# Tuning a nanobody against an MmcQ/YjbR family protein

Our target was an MmcQ/YjbR family DNA-binding protein from Bacilli: MITRDELIESITEIFNSQPEYPFKKFPTYAVFRHKRNKKWFAIITDVAKEKIGLSGKEKIDIIGIKLNSDLIALLLTKEGYFPAYHMNKEHWVSISLEAVTKKELLQWVEESYLLTK

Our starting binder was this nanobody: QVKLEESGGGSVQTGGSLRLTCAASGRTDGFTQEGWFRQAPGKEREFVSGIDVENRSAGYADSVKGRFTISRDNAKNTVDLQMNSLKPEDTAIYYCAALVLSESFNLKPTHIYWGQGTQVTVSS

The predicted pose of the binder on its target:
């Protein structure tokens, strides 16, 4: 389990990418993008559990990453993975920070980074 | 090295049943997710069903929910797809798939292993 701030720090260090906070209404939403082509490879937000099919109204931290569509389909059978929130569902998947290990989260960020470079 | 081999395909009338089996051999100890995809003529490959190897949680495409059941035999390294109440729209080549998570940051994409496919034909 990794906190939001720990994940942001890890992505920043590993991928040499500074978080951007482009949403005035949601100032804590962090976007990571490539310097060269400006493509997003990760977005860290939160969502109410009920909005992603879970019981309860409390907000949880999620990360959105871009993956191959076949890979997304398989991952959606795994606990902690949800159809993308606010992003194209064919190319993005949302992952709960509390339900997936740090190692697994960072592996998927790397996959997204490679896909978007 | 991983090899996936499908069996159980064939022809059946509308309303019939078929059972597909995918046998995995080789280095299978890293599998996290397994499943079935299908591709009909002139269409893109689409997800049918998947199963978590560890906890056996299953998911289904909306078009097959309630008619198809996925199961896994960990001792035999097989995953089965029981297909009931078949419709002409289920006609496709069915592919077994297995996902292995990358072990570390090695700058290589995650690989999905695919079988060769087995034809399922559902007639009116």
């Amino acid at each position: 389990m990794i906190t939001r701030d720990e994940l942001i720090e890890s992505i920043t260090e590993i991928f040499n990418s500074q978080p951007e906070y482009p949403f005035k209404k949601f100032p804590t939403y962090a976007v990571f993008r490539h310097k060269r082509n400006k493509k997003w490879f990760a977005i860290i937000t939160d969502v109410a559990k009920e909005k992603i099919g879970l019981s309860g109204k409390e907000k949880i931290d999620i990360i959105g990453i871009k993956l191959n569509s076949d890979l997304i389909a398989l991952l959606l059978t795994k606990e902690g993975y949800f159809p993308a929130y606010h992003m194209n569902k064919e190319h993005w998947v949302s992952i709960s920070l509390e339900a997936v290990t740090k190692k697994e989260l960072l592996q998927w960020v790397e996959e997204s980074y490679l896909l978007t470079k | 090295q991983v090899k996936l081999e499908e069996s159980g395909g064939g022809s059946v009338q509308t309303g019939g049943s078929l059972r597909l089996t995918c046998a995995a051999s080789g280095r299978t100890d890293g599998f996290t997710q397994e499943g079935w995809f299908r591709q009909a003529p002139g269409k893109e490959r689409e997800f049918v069903s998947g199963i978590d190897v560890e906890n056996r949680s299953a998911g289904y495409a909306d078009s097959v929910k309630g008619r198809f059941t996925i199961s896994r035999d960990n001792a035999k390294n097989t995953v089965d797809l029981q297909m009931n109440s078949l419709k002409p729209e289920d006609t496709a080549i069915y592919y077994c798939a297995a996902l292995v998570l990358s072990e570390s940051f090695n700058l290589k994409p995650t690989h999905i292993y695919w079988g060769q496919g087995t034809q399922v034909t559902v007639s009116s």

Let's begin with the site, numbering each chain sequentially rather than by an antibody scheme. The target offered helical residues Leu71, Leu74, Leu75 and Trp108, bordered by Asp70, Thr77, Lys78 and Glu111. The nanobody met them with CDR3, CDR1 and its framework.

All the structures and effects you will see came from computer prediction, not measurement. Each variant was compared with the parent sequence, meaning the best design up to that point.

## 1. Position 51

We began in CDR2 with isoleucine 51 to threonine. The isoleucine only grazed the target's Thr77.

The swap was predicted to be neutral. Threonine stayed just as peripheral, and a new hydrogen bond from the binder's Ser57 to the Thr77 backbone brought no evident benefit.

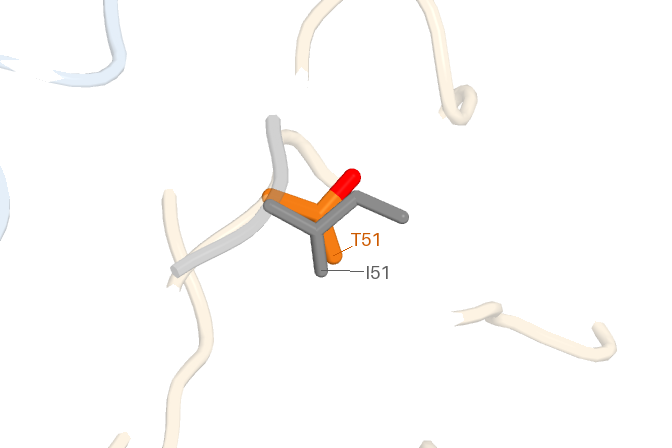
Isoleucine 51 to threonine, with no target residue near enough to draw; close-ups show old side chains gray, new ones orange and target residues blue. Only one of the repeated predictions is pictured each time, with dashes for its possible hydrogen bonds; only those that persist from model to model count as bonds in the text.

## 2. Positions 99, 102 and 103

Next came three CDR3 swaps: leucine 99 to isoleucine, serine 102 to glycine and glutamate 103 to alanine. On the target, the leucine lay against Leu71 and Leu75, the serine made a backbone hydrogen bond with Gln107, and the glutamate brushed Lys103.

Predicted affinity held steady. Ile99 also reached the target's Leu74 and Trp108, and the binder's Asp52 paired with target Lys78, but the Gln107 bond disappeared. Gains and losses may have cancelled.

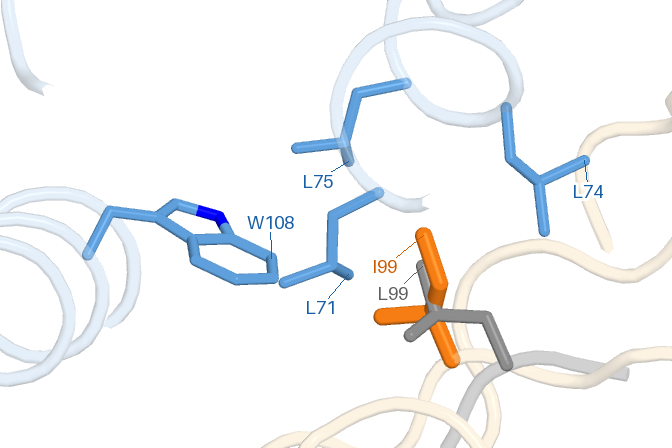
Leucine 99 to isoleucine, beside target Leu71, Leu74, Leu75 and Trp108.

## 3. Position 99

Now take leucine 99 to asparagine, alone, at that same contact with the target's Leu71 and Leu75.

Predicted affinity fell sharply. Asparagine kept only Leu71, and the binder's Ile112 lost target Leu74. A polar amide probably paid to shed water in this greasy patch and got little back.

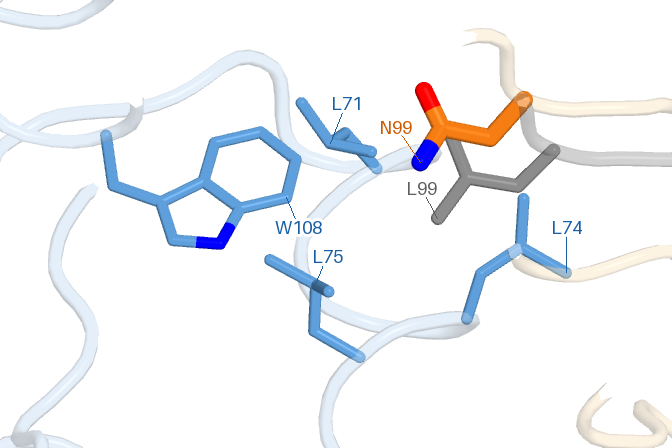
Leucine 99 to asparagine, beside target Leu71, Leu74, Leu75 and Trp108.

## 4. Positions 52, 106 and 109

This variant combined aspartate 52 to valine in CDR2 with asparagine 106 to threonine and proline 109 to isoleucine in CDR3. The old residues only skimmed the target, near Thr77 and Lys78, Glu110, and Glu111 respectively.

The set was predicted to be harmless. Val52 leaned on target Lys78, Thr106 made a backbone hydrogen bond with target Glu110, and Ile109 found no lasting partner. Apparently little depended on the old contacts in this parent sequence.

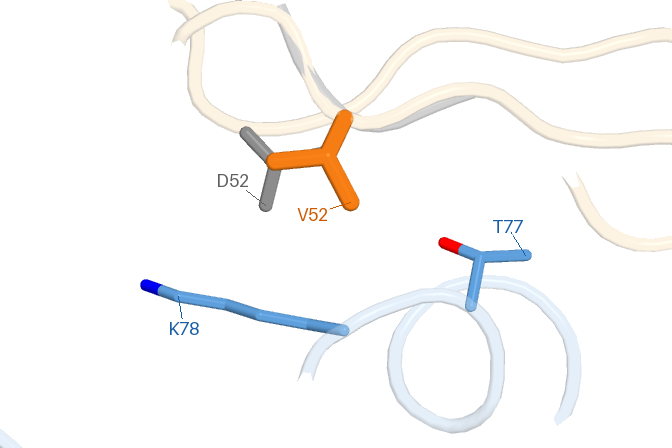
Aspartate 52 to valine, beside target Thr77 and Lys78.

## 5. Position 33

In CDR1, we come to glutamine 33 to valine. The glutamine rested on the target's Leu74 and Lys78 and hydrogen-bonded to Thr77.

The modelled interface improved, and this became the parent sequence. Valine gave up the hydrogen bond but nestled against all three residues. Around it, the binder's Thr32 hydrogen-bonded to Lys78, Asp52 formed a salt bridge with that lysine, and Leu99 reached Leu74. A compact nonpolar side chain probably suited this edge of the patch and let its neighbours close in.

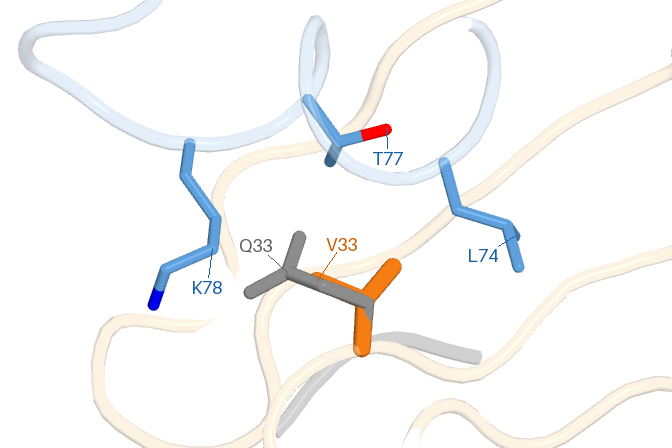
Glutamine 33 to valine, beside target Leu74, Thr77 and Lys78.

## 6. Positions 57, 103 and 108

With Val33 in place came serine 57 to arginine in CDR2, plus glutamate 103 to leucine and lysine 108 to phenylalanine in CDR3. All had been marginal, lying near the target's Thr77, Lys103 and Gln107, and Glu110 respectively.

Predicted affinity rose, and all three were carried forward in the new parent sequence. Yet none of the new side chains made a firm contact. The pose shifted, and the binder's His111 settled on target Trp108 and hydrogen-bonded to Glu111, while Leu99 and Thr110 left that tryptophan and Ser102 lost its bond to target Gln107. The repositioning may explain the gain, but we cannot credit any one swap.

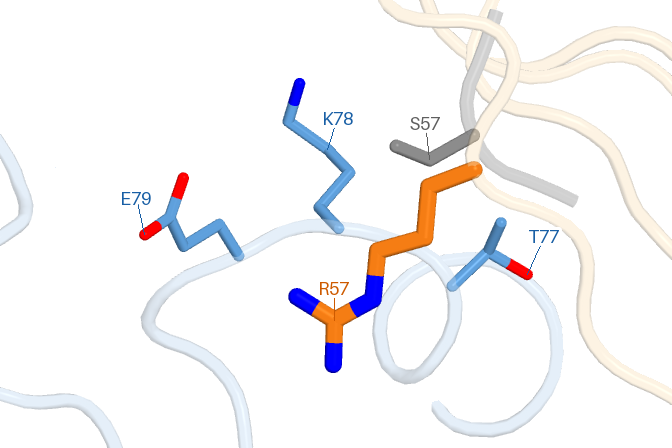
Serine 57 to arginine, beside target Thr77, Lys78 and Glu79.

## 7. Positions 52, 57 and 99

Here we had aspartate 52 to lysine, arginine 57 to glutamate and leucine 99 to isoleucine. On the target, the aspartate paired with Lys78, the arginine hovered by Thr77 through Glu79, and the leucine now covered Leu74 and Leu75.

The combination was predicted to be strongly deleterious. The pose moved, Lys52 lay against the target's positive Lys78, and Glu57 lost touch. Since Ile99 had been tolerated in variant 2, the charge reversals were the likelier cause.

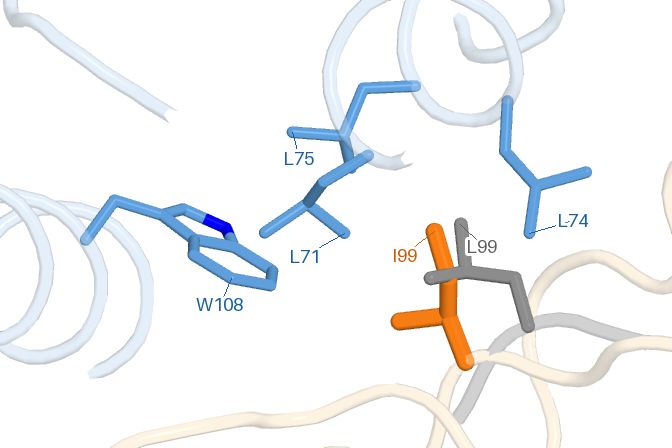
Leucine 99 to isoleucine, beside target Leu71, Leu74, Leu75 and Trp108.

## 8. Position 52

What about aspartate 52 to asparagine, alone? This kept the shape of the residue paired with target Lys78 but removed its charge.

Predicted affinity fell. The salt bridge vanished, as did the bond from the binder's Thr32 to Lys78, and a new bridge from Arg57 to target Glu79 did not compensate. The charge seemed to matter now, unlike in variant 4, whose parent sequence lacked the Lys78 bridge.

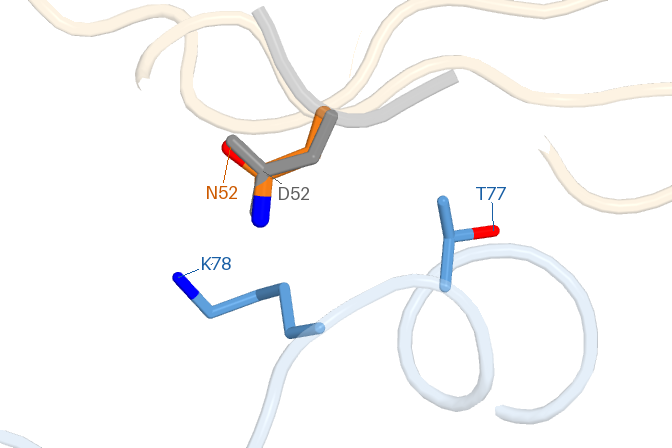
Aspartate 52 to asparagine, beside target Thr77 and Lys78.

## 9. Positions 52, 99 and 101

This variant carried aspartate 52 to glycine, leucine 99 to isoleucine and leucine 101 to tyrosine. Their target partners had been Lys78, Leu74 and Leu75, and Trp108 respectively.

The modelled interface deteriorated badly. In a shifted pose, Gly52 made no salt bridge, and Tyr101 left the target's Trp108 for Glu104 and Gln107. Although Ile99 reached that tryptophan, the binder's His111 lost it. The missing bridge plausibly contributed, perhaps along with tyrosine's bulk.

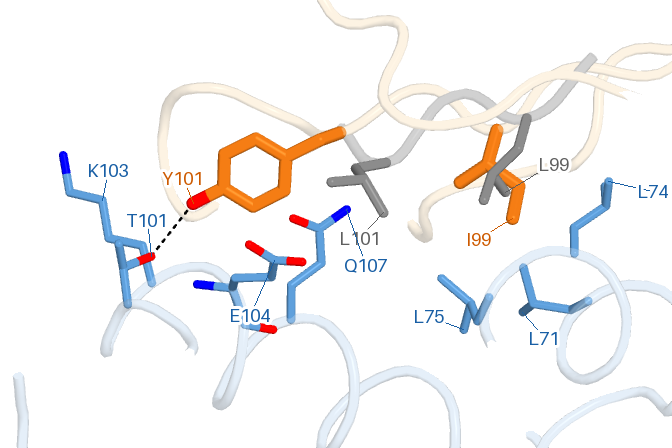
Leucine 101 to tyrosine and leucine 99 to isoleucine, with target residues including Leu71, Leu74, Leu75, Glu104 and Gln107.

## 10. Positions 32, 101 and 112

Consider threonine 32 to glycine, leucine 101 to alanine and CDR3's isoleucine 112 to proline. On the target, the threonine bonded to Lys78, the leucine touched Trp108, and the isoleucine spanned Asp70, Leu71 and Leu74.

Together they were predicted to be harmful. The pose changed, Gly32 lost the bond, Ala101 had no stable contact, and Pro112 retained only target Leu74. Reduced nonpolar coverage was a likely cost.

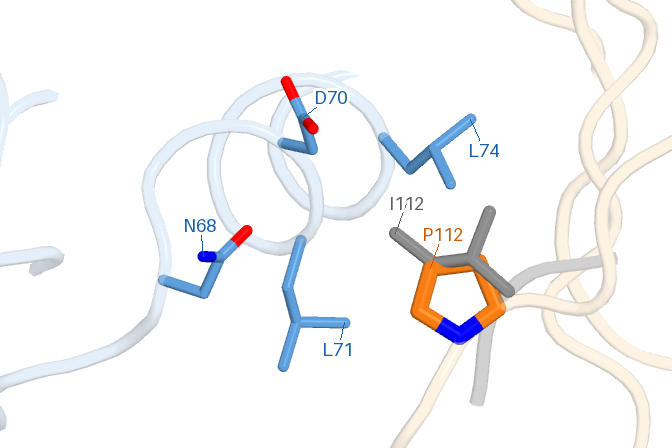
Isoleucine 112 to proline, beside target Asn68, Asp70, Leu71 and Leu74.

## 11. Positions 57, 59 and 99

Then came arginine 57 to lysine, glycine 59 to serine and leucine 99 to phenylalanine. The two CDR2 residues sat loosely near the target's Thr77, while the leucine covered Leu74 and Leu75.

Predicted affinity was essentially unchanged. Lys57 paired with target Glu79, Ser59 hydrogen-bonded to Thr77, and Phe99 added Leu71 and Trp108, while the binder's Thr32 lost its bond to Lys78. The patch apparently had room for a ring, but extra contacts did not guarantee a gain.

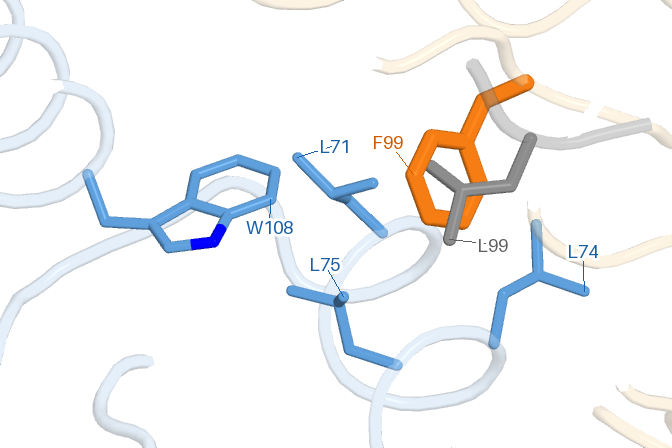
Leucine 99 to phenylalanine, beside target Leu71, Leu74, Leu75 and Trp108.

## 12. Positions 50, 97 and 112

Here the swaps were glycine 50 to proline in CDR2, with alanine 97 to leucine and isoleucine 112 to valine in CDR3. The glycine and alanine were barely within reach of target Thr77 and Leu74 respectively, while the isoleucine spanned Asp70, Leu71 and Leu74.

Predicted affinity fell steeply. No reliable binding pose emerged, so contacts cannot tell us why. Proline or the bulkier leucine might have disturbed the nanobody's own structure.

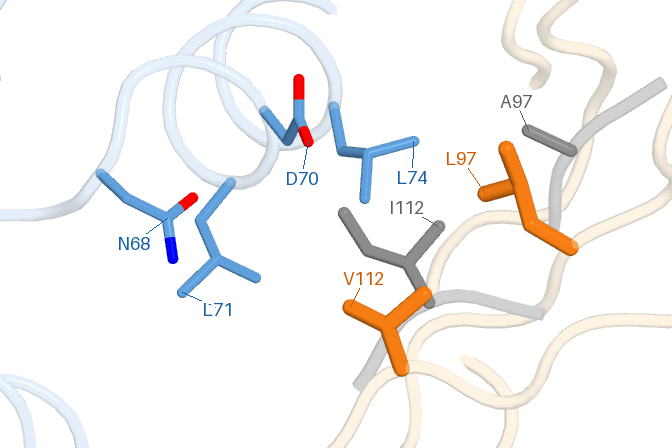
Isoleucine 112 to valine and alanine 97 to leucine, with target Asn68, Asp70, Leu71 and Leu74.

## 13. Positions 57, 99 and 111

This variant joined arginine 57 to phenylalanine, leucine 99 to glutamate and histidine 111 to tyrosine. The arginine was peripheral, and the leucine covered target Leu74 and Leu75. The histidine, in CDR3, touched target Leu71 and Trp108 and bonded to Glu111.

The trio was predicted to be very harmful. Glu99 took over the bridge to target Lys78 from the binder's Asp52, Tyr111 packed broadly without the hydrogen bond, and Phe57 remained marginal. A charge among the target's leucines was probably costly, echoing asparagine, though it was not tested alone.

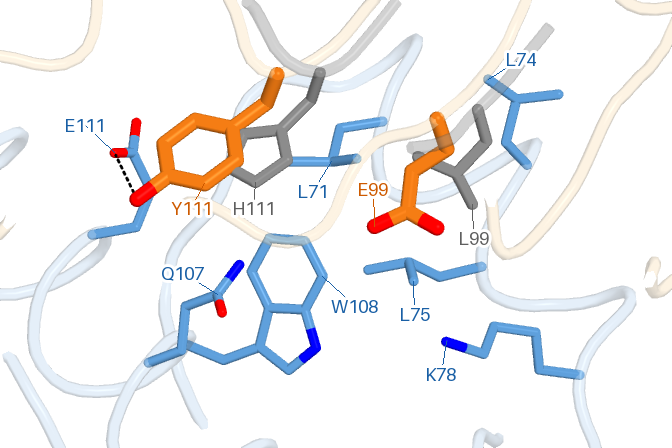
Leucine 99 to glutamate and histidine 111 to tyrosine, with target residues including Leu71, Leu75, Lys78, Trp108 and Glu111.

## 14. Position 57

Now look at arginine 57 to proline, replacing a residue that only brushed the target's Thr77, Lys78 and Glu79.

The modelled interface deteriorated. Proline hardly reached the target, while the binder's Val33 lost Thr77 and His111 lost both Trp108 and its bond to Glu111. Proline's rigid backbone may have altered CDR2, with effects spreading across the interface.

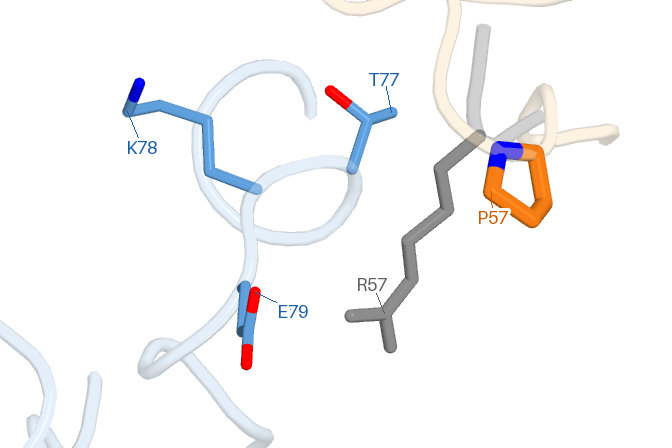
Arginine 57 to proline, beside target Thr77, Lys78 and Glu79.

## 15. Position 112

We turn to isoleucine 112 to leucine, at the contact with target Asp70, Leu71 and Leu74.

This was predicted to be neutral. Leucine kept the first two contacts and seemed an adequate substitute of equal size. The bond from the binder's Thr32 to target Lys78 again disappeared without evident cost.

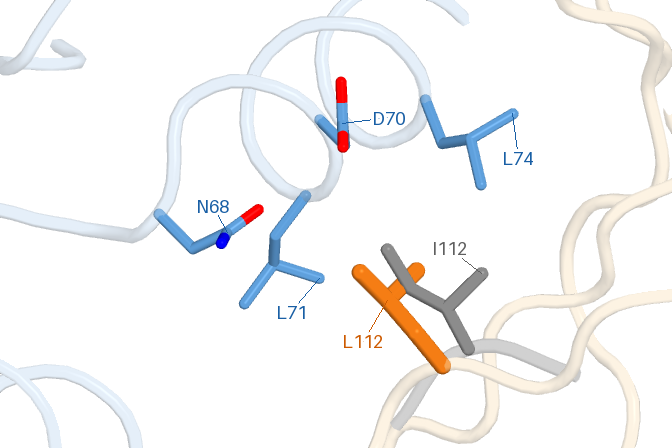
Isoleucine 112 to leucine, beside target Asn68, Asp70, Leu71 and Leu74.

## What this target wants

The best design was variant 6, carrying Val33, Arg57, Leu103 and Phe108: QVKLEESGGGSVQTGGSLRLTCAASGRTDGFTVEGWFRQAPGKEREFVSGIDVENRRAGYADSVKGRFTISRDNAKNTVDLQMNSLKPEDTAIYYCAALVLSLSFNLFPTHIYWGQGTQVTVSS

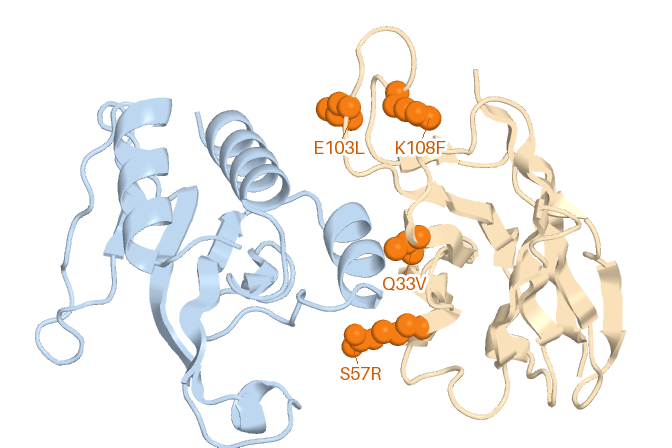
The final complex, with the target pale blue, the binder pale orange and side chains that differ from the start as orange spheres.

Its interface was confidently modelled, with higher predicted affinity than the start. So what should you take home?

The predictions favored nonpolar cover for the target's leucines and Trp108. That meant compact valine at binder position 33, leucine at 99 (with isoleucine or phenylalanine tolerated in combinations), and isoleucine or leucine at 112. Leu101 and His111 covered the tryptophan, though neither was changed alone.

At the rim, they favored a negative side chain at binder position 52, facing target Lys78, once Val33 was present. The framework's Phe37, Phe47, Arg45 and Trp114 held the target's Asp70 to Leu74 stretch, with the arginine bridging to Asp70, but were never varied.

The predictions argued against polar or charged residues at binder position 99, losing the charge at 52, and proline at 57.